Researcher: The target is a TPR repeat protein from Chlorobiaceae, or possibly one domain of it, and the binder is a nanobody.

Target sequence: MSGSVQFSTAILLLTLLLTAAEPAAGPLTAEEYYLSGKAKYHLKDYTGAIEDYNRAIELAPEVAKFFGSRGAAKRKLGDKRAAIADAQQAARLGDRQAQRILRFFGYDW

Starting nanobody: QLQLVESGGGLVQAGGSMRLSCAASRNIKGMVSGWHRQAPGKQRELVAKIEDSDASYADSVKGRFTISRDNTKNTVYLQMNSLKVEDTAVYYCAALDEENGELYWGQGTQVTVSS

Predicted complex (target, then binder):
């Protein structure tokens, strides 16, 4: 009985210390979301990767590699039309590899 | 670096069969592999592609051509049956690394179908 109360108190203090130790932590940057998405992609969590790439794109919609990577994850899920659309946006943003790949498959952008 | 080397091309009579091989210099598991062809005076076109075990074909070759991949030999094959004069072209092997968008081409092998 008394051991569980003291255990709960110690956990609360540790949690508060960890929370207090991060008062200056801001939201993730676009690049941090992108790297998180790549990590999920390598774990074959393609849905989670797409969610992170969406966040990266919201924060920096001009970064071609975010669209290229989201397109790759969509293709792994079998969403070929949406994957092509993302590759096309990456190509419009100047991604020369996306441009070559789209020409390879016969798509314009 | 990835190198792709095609072999198996040559002269064949219309209605005949031929198998092309594409030897890769390293493991290509997880890449999209494909065969393209370029006939004289025409643009290069995708003929067949394979990703894992999922294959797809251009309409002009469906039912006649079969793409396959042997990952233990790092080799991609194109079995071409019921060949037509219109299949005369240089055939190129390709591999795409989807994650980084790296695209690799072979130097091509000539297939000539005579009537």
């Amino acid at each position: 009985m008394s051991g569980s109360v003291q255990f709960s108190t110690a956990i609360l203090l540790l949690t508060l210390l960890l929370t207090a130790a991060e008062p200056a932590a801001g939201p993730l940057t676009a690049e941090e979301y992108y790297l998180s998405g790549k990590a999920k992609y390598h774990l074959k969590d393609y849905t989670g990767a797409i969610e992170d790439y969406n966040r990266a794109i919201e924060l920096a919609p001009e970064v071609a590699k975010f669209f290229g990577s989201r397109g790759a994850a969509k293709r792994k899920l079998g969403d070929k039309r949406a994957a092509i659309a993302d590759a096309q946006q990456a190509a419009r943003l100047g991604d020369r590899q996306a441009q070559r790949i789209l020409r390879f498959f016969g798509y314009d952008w | 670096q990835l190198q792709l080397v095609e072999s198996g091309g040559g002269l064949v009579q219309a209605g005949g069969s031929m198998r092309l091989s594409c030897a890769a210099s390293r493991n290509i598991k997880g890449m999209v592999s494909g065969w393209h062809r370029q006939a004289p005076g025409k643009q290069r076109e995708l003929v067949a592609k394979i990703e894992d075990s999922d294959a797809s074909y251009a309409d002009s070759v469906k039912g006649r051509f079969t793409i396959s991949r042997d990952n233990t030999k790092n080799t991609v094959y194109l079995q071409m049956n019921s060949l037509k004069v219109e299949d005369t072209a240089v055939y190129y092997c390709a591999a795409l690394d989807e994650e980084n968008g790296e695209l690799y081409w072979g130097q091509g092998t000539q297939v000539t179908v005579s009537s």

What is the site like?

Modeller: It is mostly helical. The target's Ile101, Phe104 and Phe105 offer a hydrophobic patch, while its Arg75, Lys76 and Lys80 supply positive charge. Numbering runs sequentially along each chain, not by an antibody scheme. All structures and binding effects here are computed rather than measured.

Researcher: I need a binder at least as good as the parent, the best design so far. Does D54G+E98D clear that bar?

Modeller: Yes, it is predicted to match it. Binder position 54 in CDR2 has no steady contact either way. In CDR3, the shorter Asp98 keeps glutamate's packing and salt bridge with target Arg75, so either acid seems to reach. Ties are not carried forward.

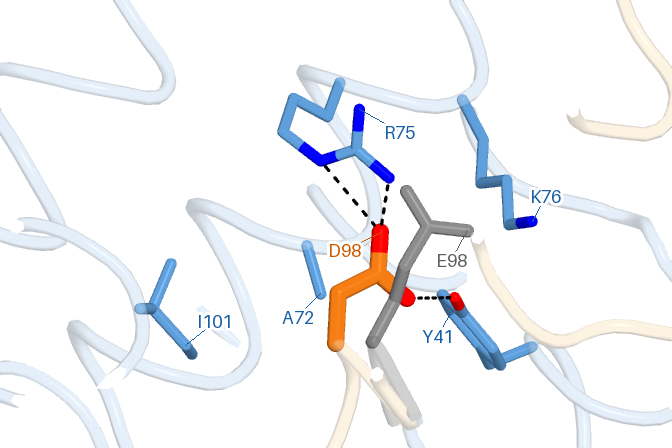
E98D is shown with the old side chain gray, the new one orange and target residues, including Arg75 and Lys76, blue. The close-ups each come from a single predicted structure, whose polar contacts are dashed; only those that persist from model to model count as bonds in the text.

Researcher: Is V32T a gain, a loss or neutral for binding?

Modeller: Neutral, as modelled. In CDR1, valine grazes target Arg75, while the similarly sized threonine rests on target Phe104. Binder Glu98 and Glu99 gain backbone hydrogen bonds to target Gln97, but Glu99 leaves target Tyr41.

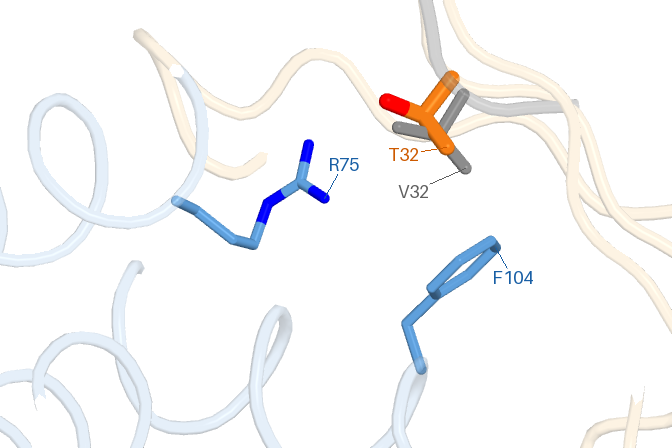
V32T is shown with target Arg75 and Phe104.

Researcher: Quick check on K49R: gain, loss or wash?

Modeller: A predicted wash. Both side chains at this CDR2 position lie against target Phe105 and hold a positive charge near target Lys80, so the chemistry changes little. Binder Leu46 loses contact with Phe105.

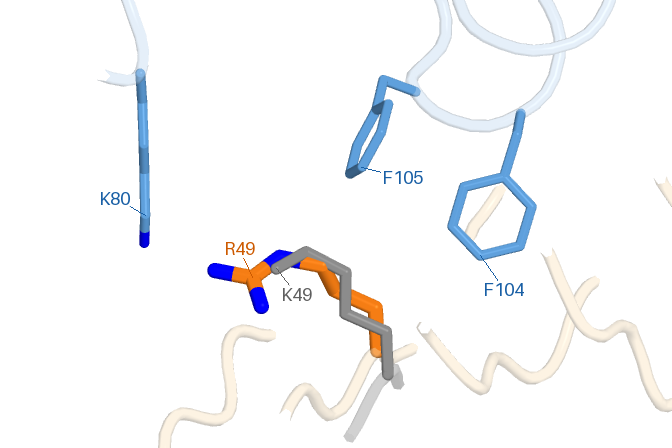
K49R is shown with target Lys80, Phe104 and Phe105.

Researcher: Does N100T at least equal the parent?

Modeller: Yes, it is predicted to draw level. Either residue at this CDR3 position only brushes target Gln97, which may explain the indifference. Binder Leu46 again comes off target Phe105.

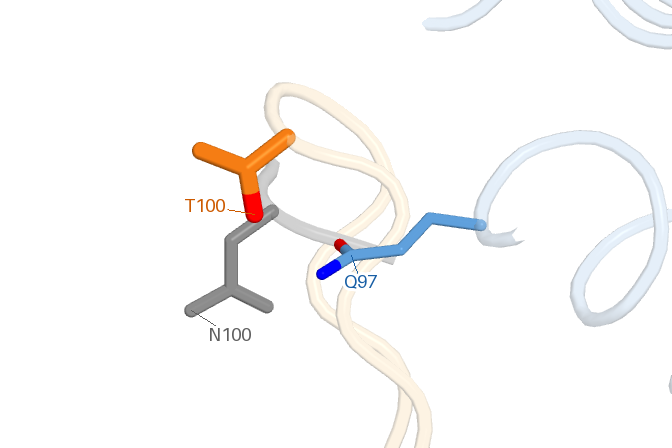
N100T is shown with target Gln97.

Researcher: How would you label G101M: gain, loss or neutral?

Modeller: Neutral in the predictions. The CDR3 glycine skims target Gln97 and Ile101, whereas methionine makes a backbone hydrogen bond to the former and packs against the latter. Binder Lys49 also ceases to sit near target Lys80. The contacts don't explain why this brings no benefit.

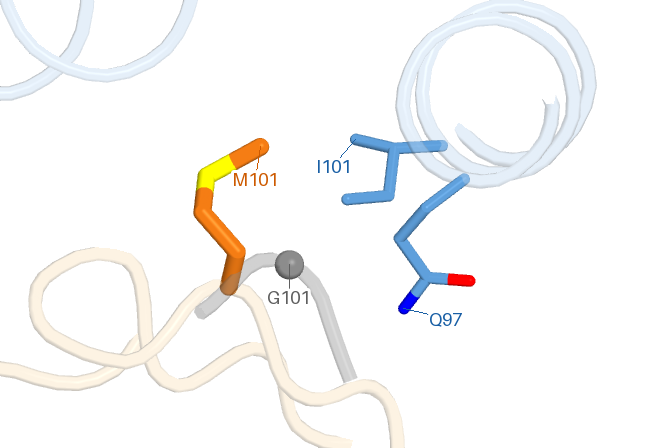
G101M is shown with target Gln97 and Ile101.

Researcher: And D54S+L103N: gain, loss or wash?

Modeller: A computed wash. Binder Ser54 just reaches target Lys80. In CDR3, Asn103 keeps leucine's contact with target Phe104 and adds a hydrogen bond to the backbone of target Arg100. Binder Val32 picks up target Phe105, while binder Glu99 loses target Tyr41.

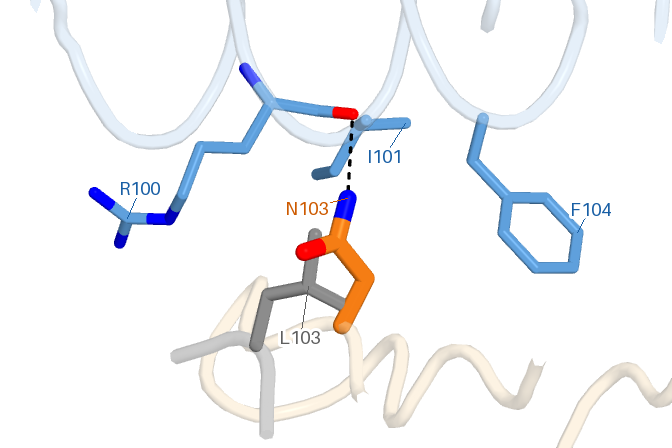
L103N is shown with target Arg100, Ile101 and Phe104.

Researcher: Does E51D meet the parent's standard?

Modeller: Yes, predicted binding is about the same. Glu51 in CDR2 forms salt bridges with target Arg75 and Lys76, while the shorter aspartate hardly reaches Arg75. Those bridges may add little in this pose.

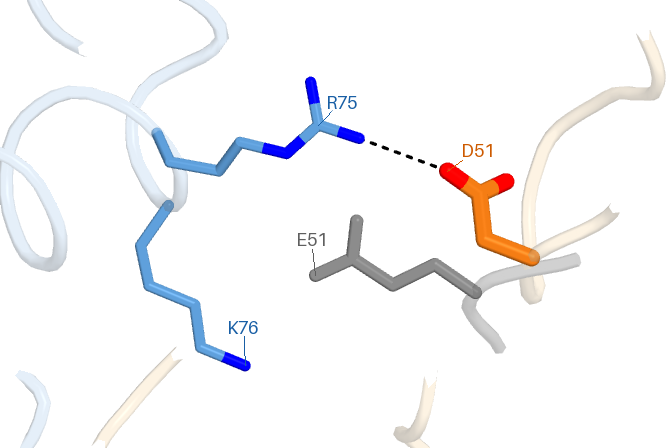
E51D is shown with target Arg75 and Lys76.

Researcher: Label L96A for me: gain, loss or neutral.

Modeller: A predicted loss. Leu96 in CDR3 sits against target Ile101 and Phe105, and with alanine no reliable binding arrangement emerges. A methyl group is probably too small to cover that hydrophobic surface.

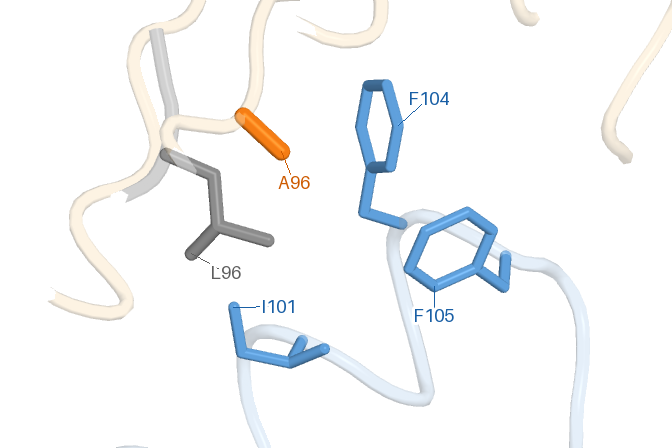
L96A is shown with target Ile101, Phe104 and Phe105.

Researcher: Quick check on A94Y: gain, loss or wash?

Modeller: A large predicted loss. Ala94, at the base of CDR3, tucks against target Phe104. The tyrosine variant cannot be placed with confidence, perhaps because its ring takes space that Phe104 needs.

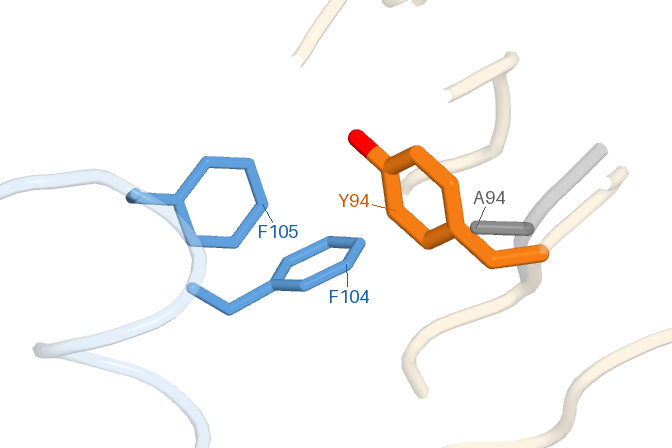
A94Y is shown with target Phe104 and Phe105.

Researcher: The parent is still the starting design. Does L96F+E98D clear that bar?

Modeller: Yes, and it is predicted to surpass it by far. Binder Phe96 keeps leucine's contacts with target Ile101 and Phe105 and adds Phe104, while binder Asp98 retains the salt bridge to target Arg75. The pose shifts, bringing binder Val32 onto target Phe105, binder Leu46 onto target Gly106, and binder Glu99 from target Tyr41 into a salt bridge with target Lys76. Binder Lys49 is no longer close to target Lys80.

An aromatic ring plausibly fills the hydrophobic patch better, though this variant cannot separate the two changes. Both are carried into the new parent.

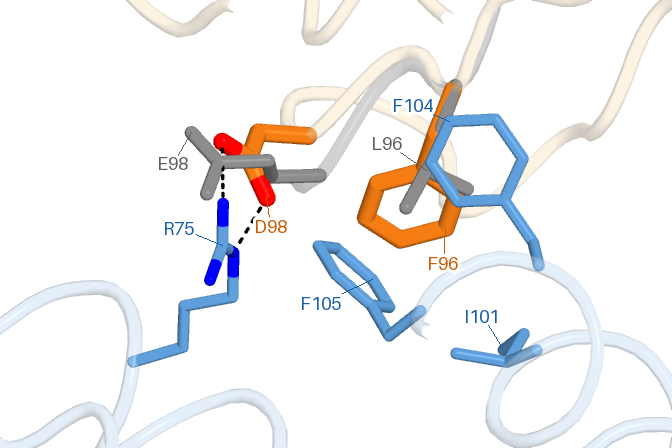
L96F+E98D is shown with target Arg75, Ile101, Phe104 and Phe105, the old binder laid onto the new pose.

Researcher: Against that parent, is G101F a gain, a loss or neutral?

Modeller: A modelled loss. Binder Phe101 keeps glycine's backbone hydrogen bond to target Gln97 and adds packing against target Ala72 and Ile101, but binder Leu46 leaves target Gly106. The ring may disturb how the nanobody sits, though the contacts don't settle it.

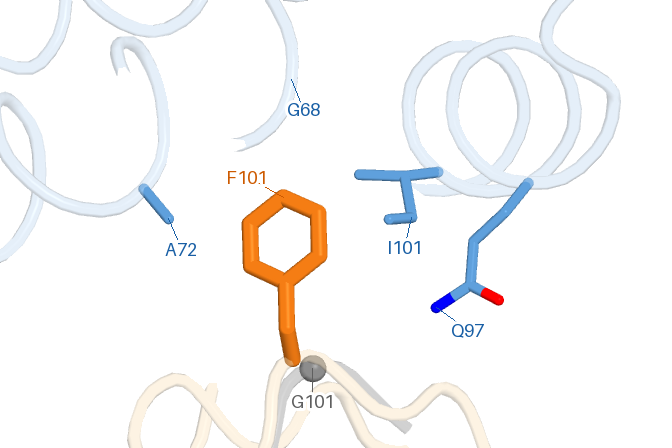
G101F is shown with target Gly68, Ala72, Gln97 and Ile101.

Researcher: What about A94D: gain, loss or wash?

Modeller: A large computed loss. Binder Asp94 still touches target Phe104, and binder Leu46 loses target Gly106. The likely cost is stripping water from a charged group to set it against a nonpolar ring.

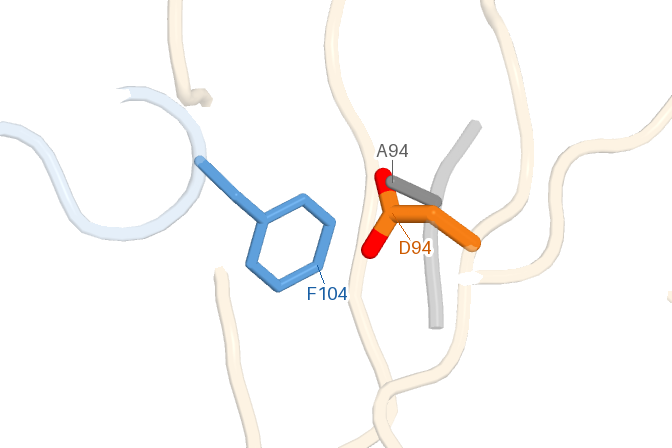
A94D is shown with target Phe104.

Researcher: Is F96M at least as good as the parent?

Modeller: No, it is predicted to fall far short. Methionine still meets target Ile101, Phe104 and Phe105. However, binder Leu46 loses target Gly106, binder Gly101 its hydrogen bond to target Gln97, and binder Leu103 its contact with target Ile101. A flexible chain may not brace the interface as a flat ring does.

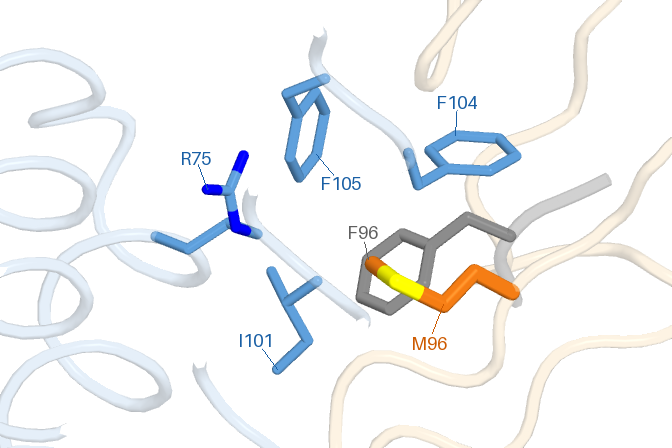
F96M is shown with target Arg75, Ile101, Phe104 and Phe105.

Researcher: Which label fits E51Y+F96I: gain, loss or neutral?

Modeller: Loss, predicted to be large. In the parent, binder Glu51 pairs with target Arg75 and Lys80, and binder Phe96 covers the hydrophobic patch. With both acid and ring replaced, there is no trustworthy pose, and neither change can be blamed alone.

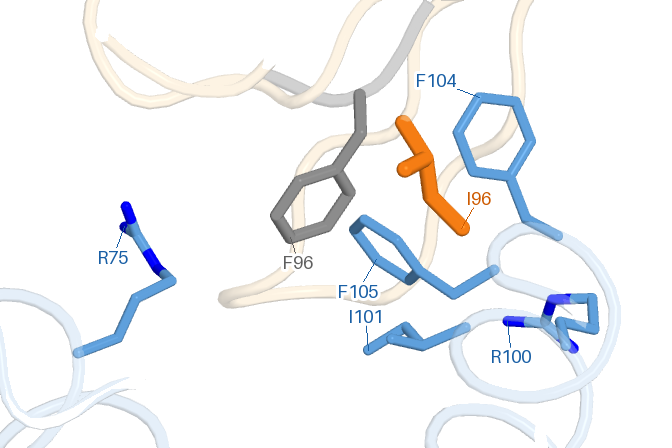
F96I is shown with target residues including Ile101, Phe104 and Phe105.

Researcher: Quick check on D98H: gain, loss or wash?

Modeller: A heavy loss, as modelled. Binder Asp98 lies against target Arg75 and forms a salt bridge with it, while the histidine variant has no dependable placement. Mostly uncharged histidine presumably cannot supply the pairing that either acid offers.

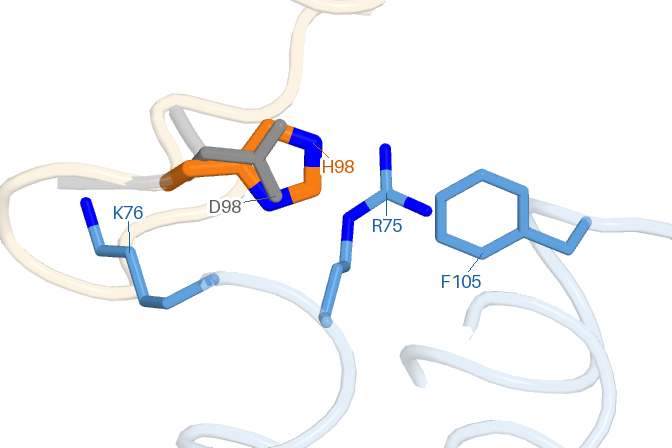
D98H is shown with target Arg75, Lys76 and Phe105, the variant laid onto the earlier design's pose.

Researcher: Does V32L+F96Y reach the parent's level?

Modeller: No, its predicted binding is far weaker. Binder Leu32 keeps valine's contacts with target Phe104 and Phe105, but binder Tyr96 retains only target Ile101. The binder also loses packing from Leu46 to target Gly106 and from Asp98 to target Arg75, along with Glu99's salt bridge to target Lys76. The hydroxyl may suit the patch poorly, or the larger leucine may crowd the ring.

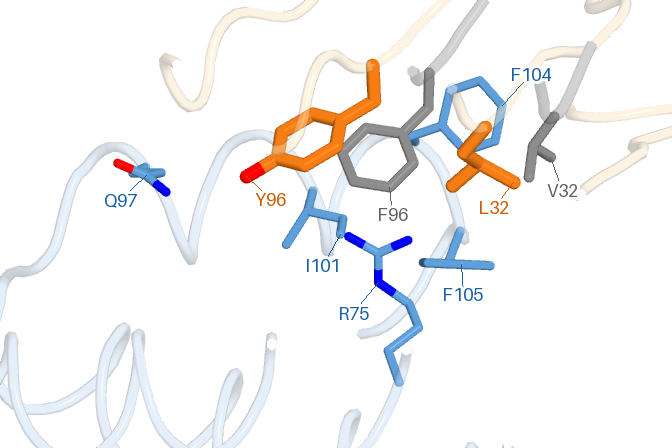
V32L+F96Y is shown with target residues including Arg75, Ile101, Phe104 and Phe105.

Researcher: Would you call K49Q a gain, a loss or neutral?

Modeller: A predicted gain. Binder Lys49 rests on target Phe105. Glutamine keeps that contact, adds packing against target Phe104 and hydrogen bonds to its backbone. A neutral amide seems to suit this edge of the patch better than a positive charge. This variant becomes the parent.

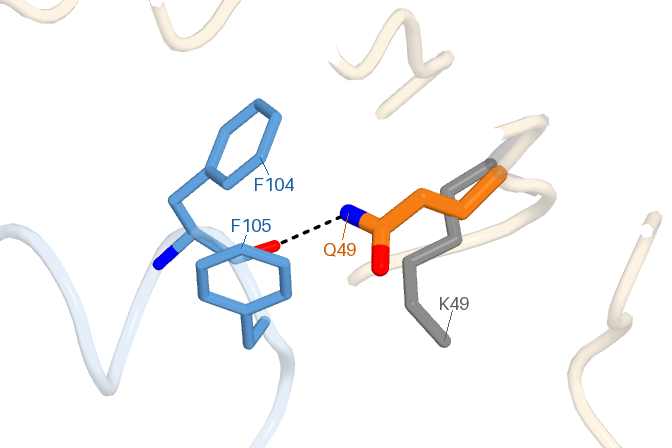
K49Q is shown with target Phe104 and Phe105.

Researcher: And A94W+G101D: gain, loss or wash?

Modeller: A large predicted loss. Binder Trp94 reaches target Phe105 as well as Phe104, and binder Trp105 gains contact with Phe104. Yet binder Val32 leaves Phe104, and binder His36 and Gln49 lose their hydrogen bonds to its backbone. Binder Asp101 also loses glycine's bond to target Gln97. Crowding at position 94 would fit the A94Y result, but either change could contribute.

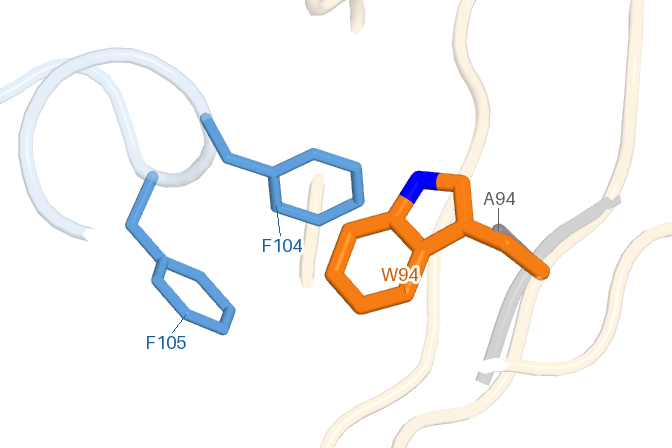
A94W is shown with target Phe104 and Phe105, the old binder laid onto the new pose.

Researcher: Which design is best overall?

Modeller: The one carrying K49Q+L96F+E98D. It is predicted to bind far better than the start, with a confidently modelled interface.

Final nanobody: QLQLVESGGGLVQAGGSMRLSCAASRNIKGMVSGWHRQAPGKQRELVAQIEDSDASYADSVKGRFTISRDNTKNTVYLQMNSLKVEDTAVYYCAAFDDENGELYWGQGTQVTVSS

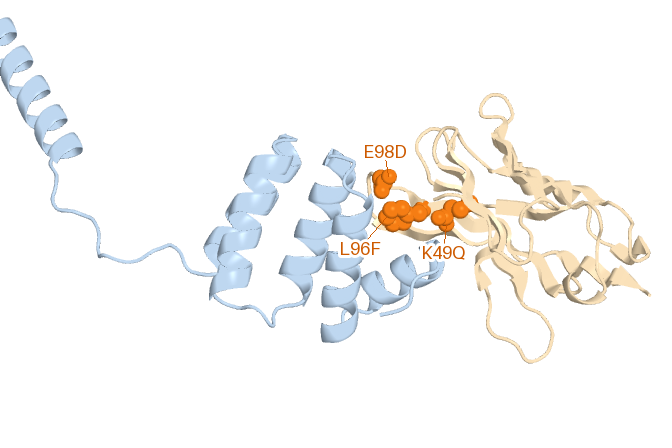
The whole final complex is shown with the target pale blue, the binder pale orange and side chains that differ from the start as orange spheres.

Researcher: What does this target want from a binder?

Modeller: The predictions favor a close nonpolar fit around target Ile101, Phe104 and Phe105. On the binder, that means phenylalanine at 96 and a small alanine at 94, supported by Val32 and Leu103, with Gln49 and framework His36 hydrogen bonding to the backbone of target Phe104.

They also favor an acid at binder position 98, facing target Arg75. Binder Glu51 and Glu99 add salt bridges to the basic residues, although shortening Glu51 is tolerated in the starting design. Glycine suffices at binder position 101, where methionine ties in the starting design and phenylalanine does worse in the shifted pose.

On the binder, the predictions argue against bulk or negative charge at 94, a small or flexible replacement for Phe96, and giving up the acid at 98.